# A nanobody against HisIE, one variant at a time

A phenylalanine sits on a helix of HisIE, a bifunctional enzyme of histidine biosynthesis. That helix, with nearby strands and loops, formed the site for the nanobody followed here. Every structure and outcome was computed, with binding judged from predicted interfaces and never measured.

Target sequence, possibly a single domain: MVVPVVVQDMHTKEVLIVAYANEEALLETFKRGEAVFYSTSRNELWHKGATSGDILAVIEVRVNCEQNSLLYLVQPQGQGACHTKNSDGSYRSSCYYRSINSAGELRLVQ

Starting nanobody: QVQLVESGGGLVQAGGSLRLSCAASGRTFSILYMGWFRQAPGKERESVAAISVENGKTHYADSVKGRFTISRDNSKNTVYLQMNSLKPEDTAVYYCAALSVGFSGGNILREYWGQGTQVTVSS

This is the structural model for those sequences.
Amino acid sequence: MVVPVVVQDMHTKEVLIVAYANEEALLETFKRGEAVFYSTSRNELWHKGATSGDILAVIEVRVNCEQNSLLYLVQPQGQGACHTKNSDGSYRSSCYYRSINSAGELRLVQ
Amino acid sequence: QVQLVESGGGLVQAGGSLRLSCAASGRTFSILYMGWFRQAPGKERESVAAISVENGKTHYADSVKGRFTISRDNSKNTVYLQMNSLKPEDTAVYYCAALSVGFSGGNILREYWGQGTQVTVSS
């Protein structure tokens, strides 16, 4: 069983990414104080930023009212939560950097 | 499953001390927090103290700050409540509790409770 995890910057309140956790991923997150997810595509634990250095320090974990989803309030420790870059070469703070407009186009939010 | 067994309760004079112990067994690897609650006759159960298993951070009720200390021995899966400067108002049944990760039954978390140990503080 996996549950969705919303990841939010504790300071800016920006939603950064959505990922998934199984029981082991959640236990490992508490153990490390850093976000650990479960990759459903790779069927393995995913320690976010372990190789890149873009660790997400987990400050608080919340559960929703029905206990079927999680919220991680995080402080990013590296270049950003998203590995994609803006045109100026800076990393995007959030993977939610595009919106869908009425013409069916993807437009940058920031 | 997690099982919790309290010990160390008893009768003590006001101003005295007691040390409660709570031993956890079963799926102890899944425990996130352990803590103590108390319930006096005719009153609602109230939180006393809690400790995070992974980082040791503690929380205390205002009524016990400076008098009670929660600690844990991770190697024995045991938490302790050192109760100093006891008052008659501390008289209650003290319950150990654990908050655990448990994905069975469609929930993420499960609560486990001990049977309770009586603490009586005479004036």

Numbering is sequential along each chain and follows no antibody scheme. The phenylalanine is target F30. At the start, the binder's CDR1, CDR2 and CDR3 loops all touched its helix, and CDR3 also reached the target's N-terminus and the loop around Q67. Each variant was made from the best design so far, called the parent, and compared with it. All mutations were in the binder.

## L to V at position 32, N to R at position 55

L32 in CDR1 lay against target F30, while N55 in CDR2 had no stable contact. The predicted outcome for engagement of the target was an improvement, and this variant became the parent.

V32 still touched F30, as binder Y33 and V101 now did. R55 reached target K31, R32 and G33 and hydrogen-bonded to the R32 backbone. Either the longer reach of arginine or the room left by valine could have helped.

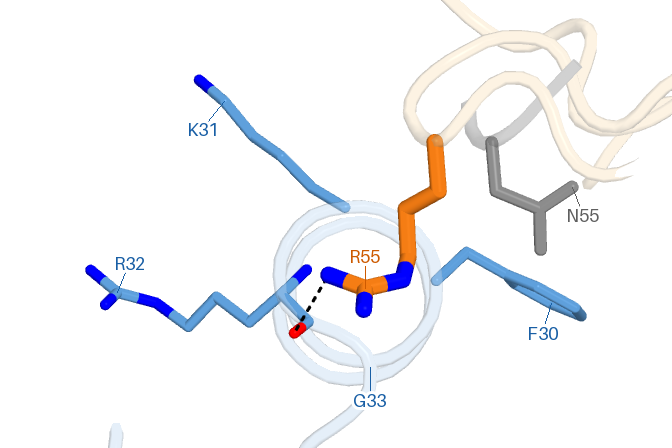
N to R at position 55 beside target F30, K31, R32 and G33, with the old side chain gray, the new one orange and target residues blue. In every panel, a dashed line is a polar contact in that particular model; the text counts only contacts that most of the models share.

## Y to W at position 33

Y33 in CDR1 rested on target F30. With tryptophan there, predicted binding weakened, and the parent stayed. W33 made no lasting contact, perhaps because its double ring was too large for the space beside F30.

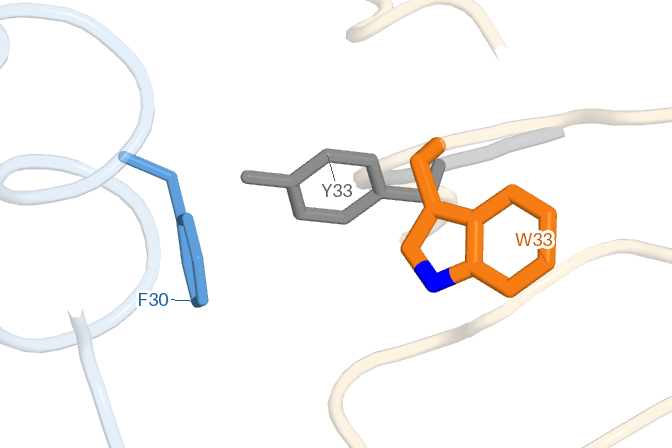
Y to W at position 33, with target F30.

## R to N at position 27, F to E at position 103

R27 in CDR1 formed a salt bridge with target E23. F103 in CDR3 touched target M1, V3, N22, E23 and L26, with a backbone hydrogen bond to E23. Grafting both mutations onto the parent greatly loosened its predicted grip, and they were dropped.

No reliable pose emerged. Losing a positive partner for E23 and placing a negative charge on a largely nonpolar patch were both plausible causes.

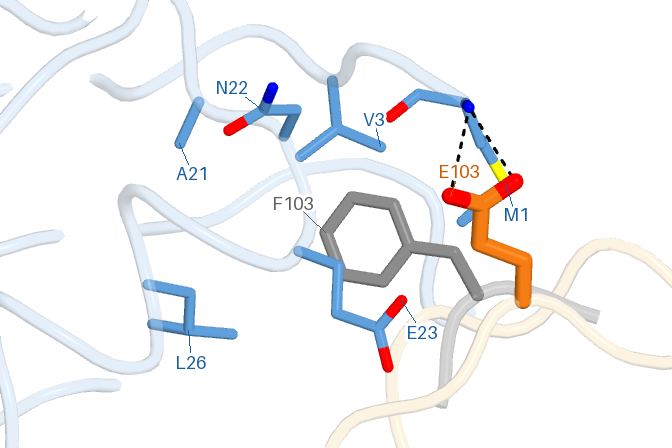
F to E at position 103, with target M1, V3, A21, N22, E23 and L26.

## V to N at position 101, F to L at position 103

V101 in CDR3 sat against target E23, L26, L27 and F30, near the patch covered by F103. When this pair was tried, modelled binding dropped sharply, so the parent was kept.

The variant could not be placed with confidence. Asparagine brought a polar amide to a greasy helix face, and leucine offered less surface than an aromatic ring. Either could have been responsible.

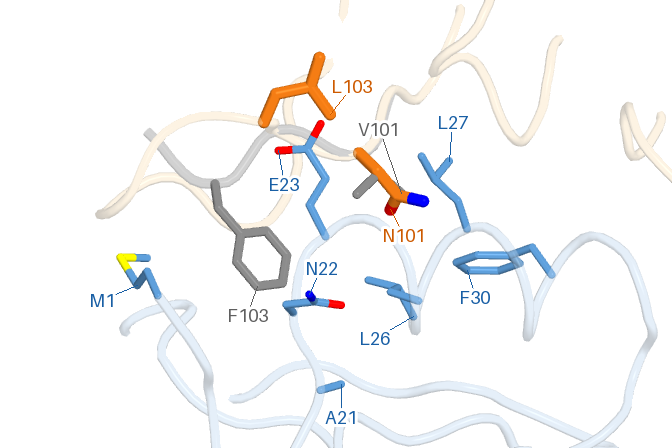
V to N at position 101 and F to L at position 103, laid onto the parent's pose near target M1, E23, L26, L27 and F30.

## V to I at position 101, G to F at position 102

V101 lay on the target helix, while its CDR3 neighbor G102 only grazed target E23. In this variant, predicted recognition was poorer, and neither mutation was kept.

I101 touched the same residues as valine, and F102 still only grazed E23, so the contacts did not explain the loss. Crowding at 101 was one untested possibility.

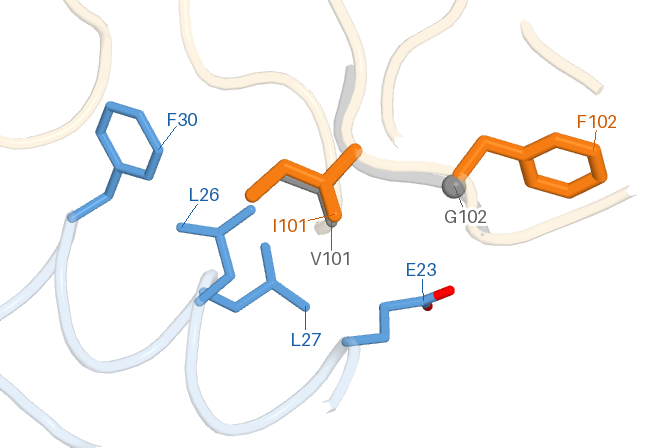
V to I at position 101 and G to F at position 102, with target E23, L26, L27 and F30.

## L to F at position 109

L109 in CDR3 touched target V63 and made a backbone hydrogen bond to Q67. The computed outcome of this mutation was improved engagement, making it the new parent.

F109 kept both interactions and added target L26, F30 and L70. The larger ring probably filled a hydrophobic space between helix and strands that leucine had left partly empty.

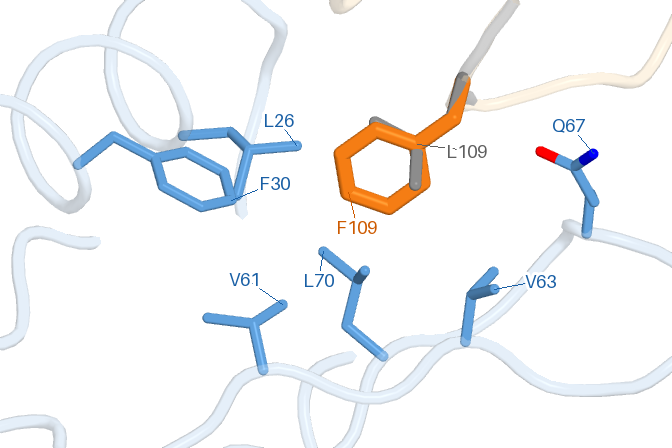
L to F at position 109, with target L26, F30, V61, V63, Q67 and L70.

## F to Y at position 29

F29 in CDR1 only brushed target L27 in this parent. With tyrosine, predicted binding held about steady, and the parent was unchanged. Y29 settled against L27, but the firmer contact apparently added little.

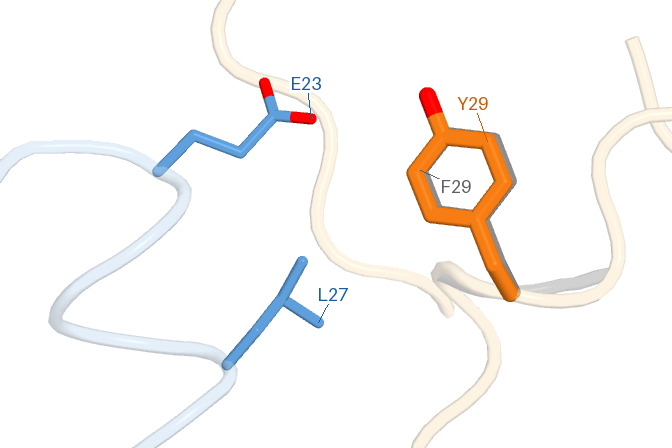
F to Y at position 29, with target E23 and L27.

## G to R at position 106, F to L at position 109

G106 in CDR3 skimmed target E66 and Q67, and F109 spanned target L26, F30, V63 and L70. Grafting these mutations onto the parent loosened its modelled grip considerably, and both were discarded.

R106 gained no firm contact. L109 kept only V63 and the bond to Q67, and binder R55 lost its packing against target R32. Undoing the earlier gain at 109 likely contributed, though replacing a flexible glycine may also have hurt.

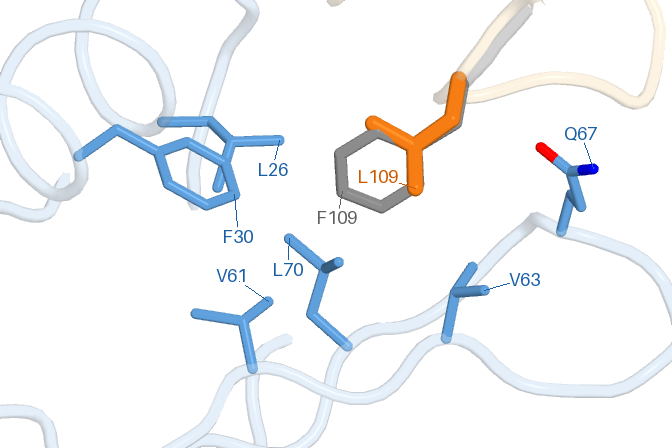
F to L at position 109, with target L26, F30, V61, V63, Q67 and L70.

## R to Q at position 55, G to Y at position 102

R55 lay along target K31, R32 and G33, bonding to the R32 backbone, while G102 hardly met E23. With these two tried together, binding stayed about level in the model, and the parent remained.

Q55 bonded to the backbone of target K31 instead, and Y102 stayed marginal. Binder F29 and E54 gained contacts with target L27 and F30, respectively, while Y33 lost F30 and V101 lost E23. A long hydrogen-bond donor may suffice at 55, even without a charge.

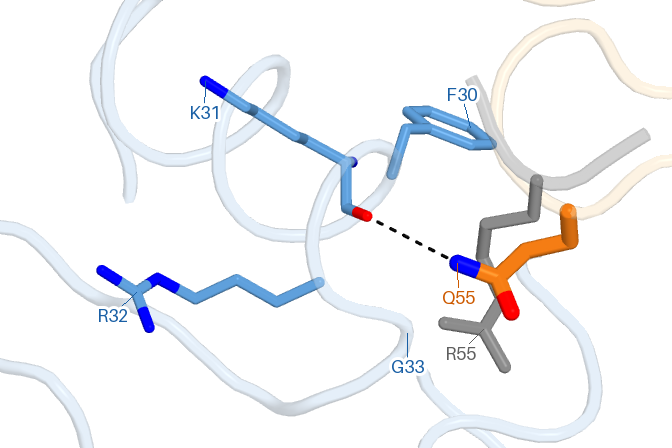
R to Q at position 55, with target F30, K31, R32 and G33.

## N to Y at position 107, F to Y at position 109

N107 in CDR3 rested against target Q67, and F109 occupied the space between helix and strands. In this variant, predicted recognition was far poorer, and it was set aside.

No trustworthy pose was found. Burying a hydroxyl among nonpolar side chains at 109 could be costly, but so could the added bulk at 107.

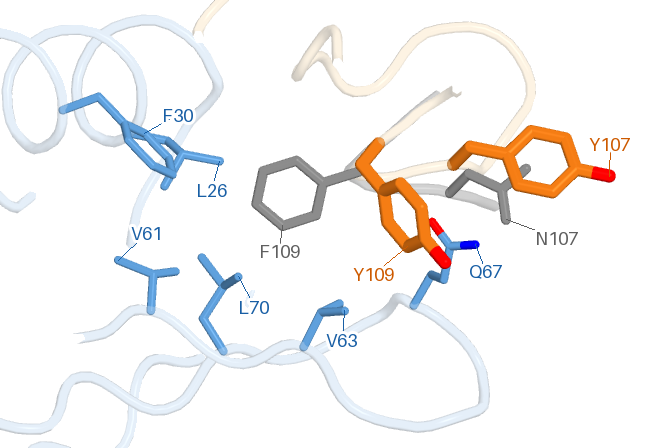
N to Y at position 107 and F to Y at position 109, with target L26, F30, V63, Q67 and L70.

## S to Q at position 52, R to H at position 110

Neither S52 in CDR2 nor R110 in CDR3 had a persistent target contact. The predicted outcome for engagement was an improvement, and both mutations were carried forward.

Q52 hydrogen-bonded to the backbone of target F30, and binder F103 gained target A21. H110 stayed out of contact. The longer reach of glutamine was the visible explanation, although an indirect effect of histidine could not be excluded.

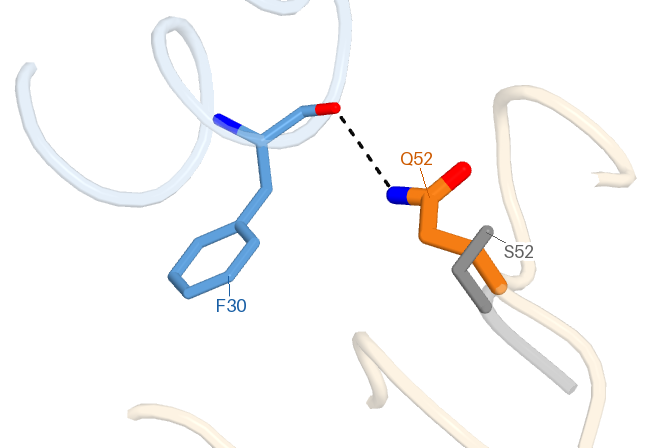
S to Q at position 52, with target F30.

## K to N at position 57, G to R at position 102

K57 in CDR2 had no regular target contact, and G102 just brushed target E23. With both mutations, computed binding held roughly steady, so the parent stayed.

N57 and R102 were as peripheral as the residues they replaced, which probably explained the tolerance. Binder F103 traded target A21 for L26.

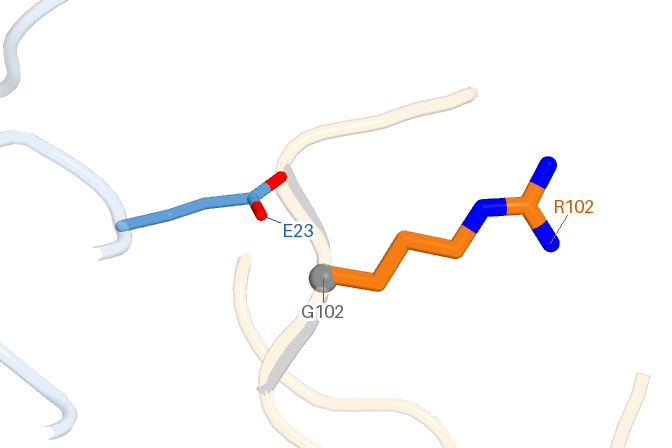
G to R at position 102, with target E23.

## I to T at position 108

I108 in CDR3 nestled against target V3, Q67, N68, S69 and L70, with a backbone hydrogen bond to Q67. Grafting threonine onto the parent loosened its predicted grip, and isoleucine was retained.

T108 kept the backbone bond and added another to Q67, but packed only against V3. Binder F103 picked up target L26. The extra hydrogen bond apparently could not repay the lost nonpolar surface.

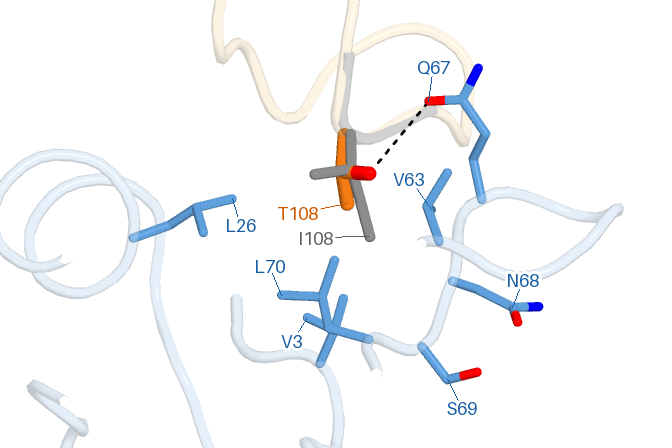
I to T at position 108, with target V3, Q67, N68, S69 and L70.

## N to T at position 107, I to S at position 108

N107 touched target Q67, and I108 lay between V3 and the Q67 loop. When these mutations were tried, modelled binding fell steeply, and they were not kept.

T107 still touched Q67. S108 hydrogen-bonded to the Q67 backbone but lost all its packing, while binder F109 lost target L70 and F103 gained L26. This extended the trend seen with threonine at 108, though position 107 may have shared the blame.

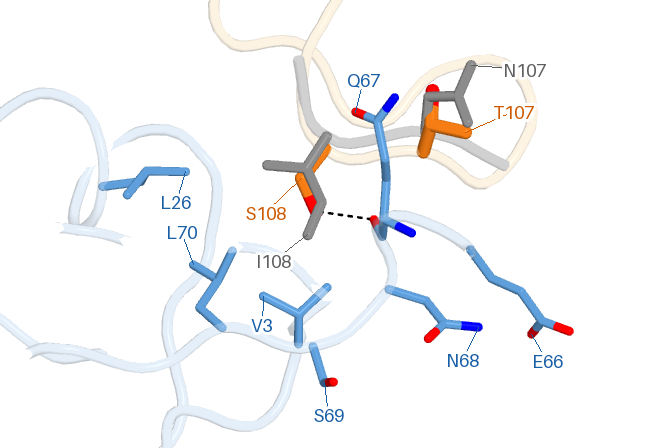
N to T at position 107 and I to S at position 108, with target V3, Q67, N68, S69 and L70.

## V to A at position 32, V to Y at position 101

V32 touched target F30, and V101 touched L26, L27 and F30. In this variant, predicted recognition was much poorer, and the parent stood.

Both new residues kept those partners, but their surroundings shifted. Binder Y33 lost F30 and F109 lost L26, while E54 gained L27 and F30 and I108 formed a backbone-to-backbone bond with Q67. Tyrosine may have crowded the helix, or alanine may have left a gap.

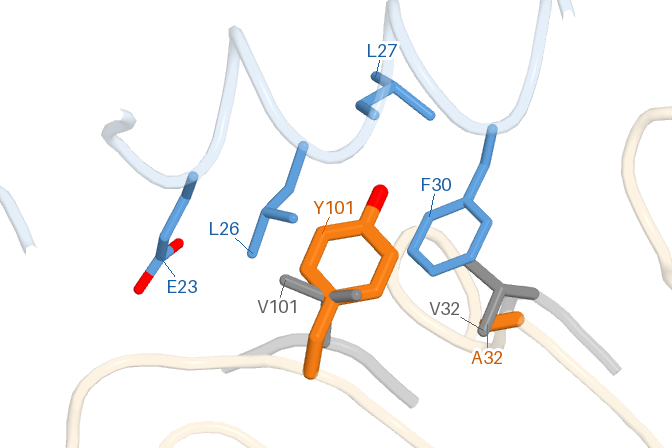
V to A at position 32 and V to Y at position 101, with target E23, L26, L27 and F30.

## F to R at position 103

F103 covered target M1, V3, A21, N22 and E23, with a backbone hydrogen bond to E23. The computed outcome of arginine here was a large loss of engagement, and phenylalanine stayed.

R103 made only glancing contact with target M1, V2, V3 and E23, and binder I108 lost target S69. Even with acidic E23 nearby, a flexible, charged chain seemed a poor substitute for a flat nonpolar ring.

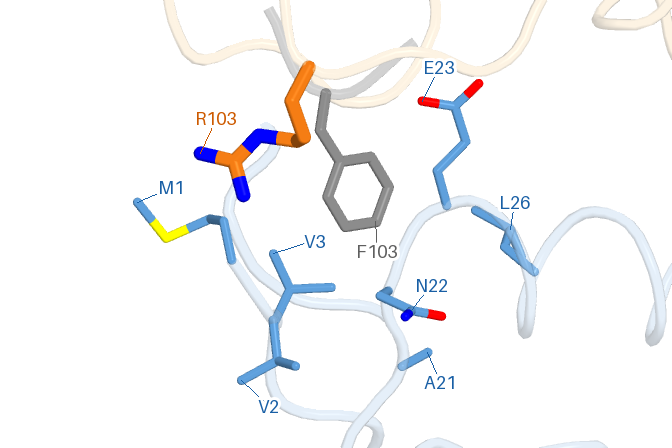
F to R at position 103, with target M1, V2, V3, A21, N22 and E23.

## G to R at position 102

G102 made only slight contact with target E23. With arginine as the sole change, predicted binding was about the same, and the parent was kept.

R102 formed no salt bridge and still only grazed E23. The tolerance of this position suggested, without proving, that isoleucine at 101 caused the earlier loss when paired with F102.

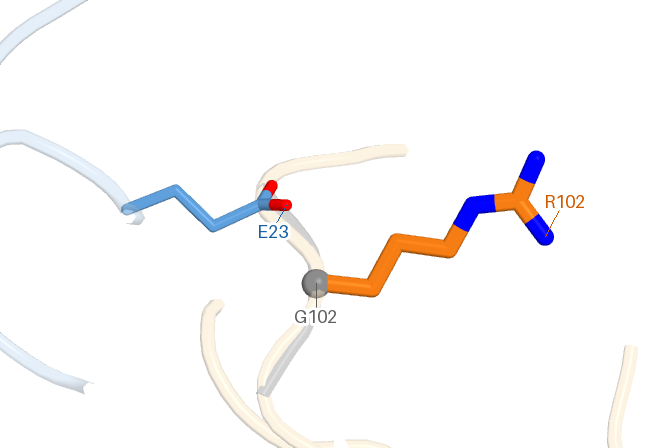
G to R at position 102, beside target E23.

## Y to F at position 33

Y33 leaned on target F30. Grafting phenylalanine onto the parent left its predicted grip essentially unchanged, and tyrosine was retained. F33 kept the contact, suggesting that the hydroxyl was dispensable and that ring size had been the trouble with tryptophan.

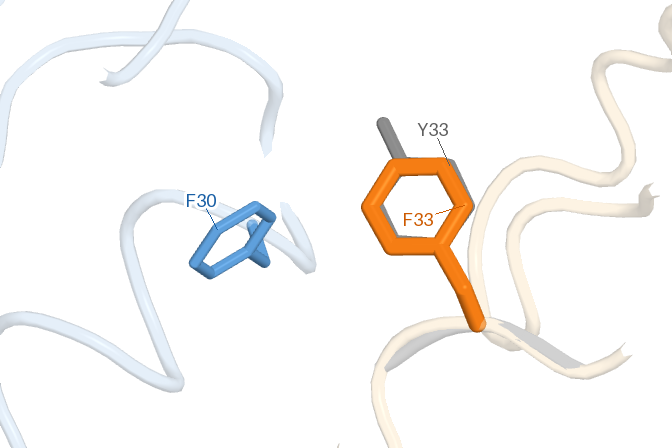
Y to F at position 33, with target F30.

## The final design

The best design carried V32, Q52, R55, F109 and H110. It was predicted to bind far better than the starting nanobody, with a confidently modelled interface.

Final sequence: QVQLVESGGGLVQAGGSLRLSCAASGRTFSIVYMGWFRQAPGKERESVAAIQVERGKTHYADSVKGRFTISRDNSKNTVYLQMNSLKPEDTAVYYCAALSVGFSGGNIFHEYWGQGTQVTVSS

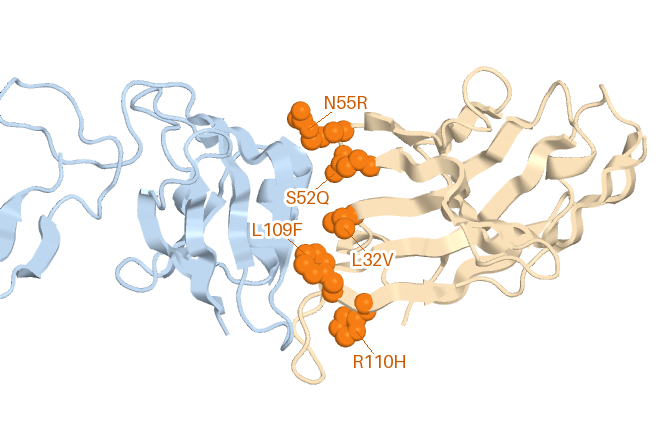
The final complex, with the target pale blue, the binder pale orange and side chains that differ from the start as orange spheres.

## What this target wants from a binder

The predictions favored a hydrophobic core supplied by CDR3: F103 over target M1, V3 and A21, I108 against V3 and the Q67 loop, and F109 among L26, F30, V63 and L70. Single mutations supported each choice. A compact valine at 101 appeared to suit the helix face, though it was only changed in pairs.

Around that core, the favored design had valine at 32 and a single aromatic ring at 33 against target F30, with long hydrogen-bond donors at 52 and 55 reaching the target backbone. It also kept the salt bridge from binder R27 to target E23, which was never tested alone. Positions 29, 57 and 102 offered some latitude.

The predictions argued against charge at 103, small polar residues at 108, leucine at 109 and tryptophan at 33. Paired mutations also cautioned against larger or polar residues at 101 and tyrosine at 109. Overall, they favored well-fitted nonpolar side chains in the center and hydrogen bonds around the rim.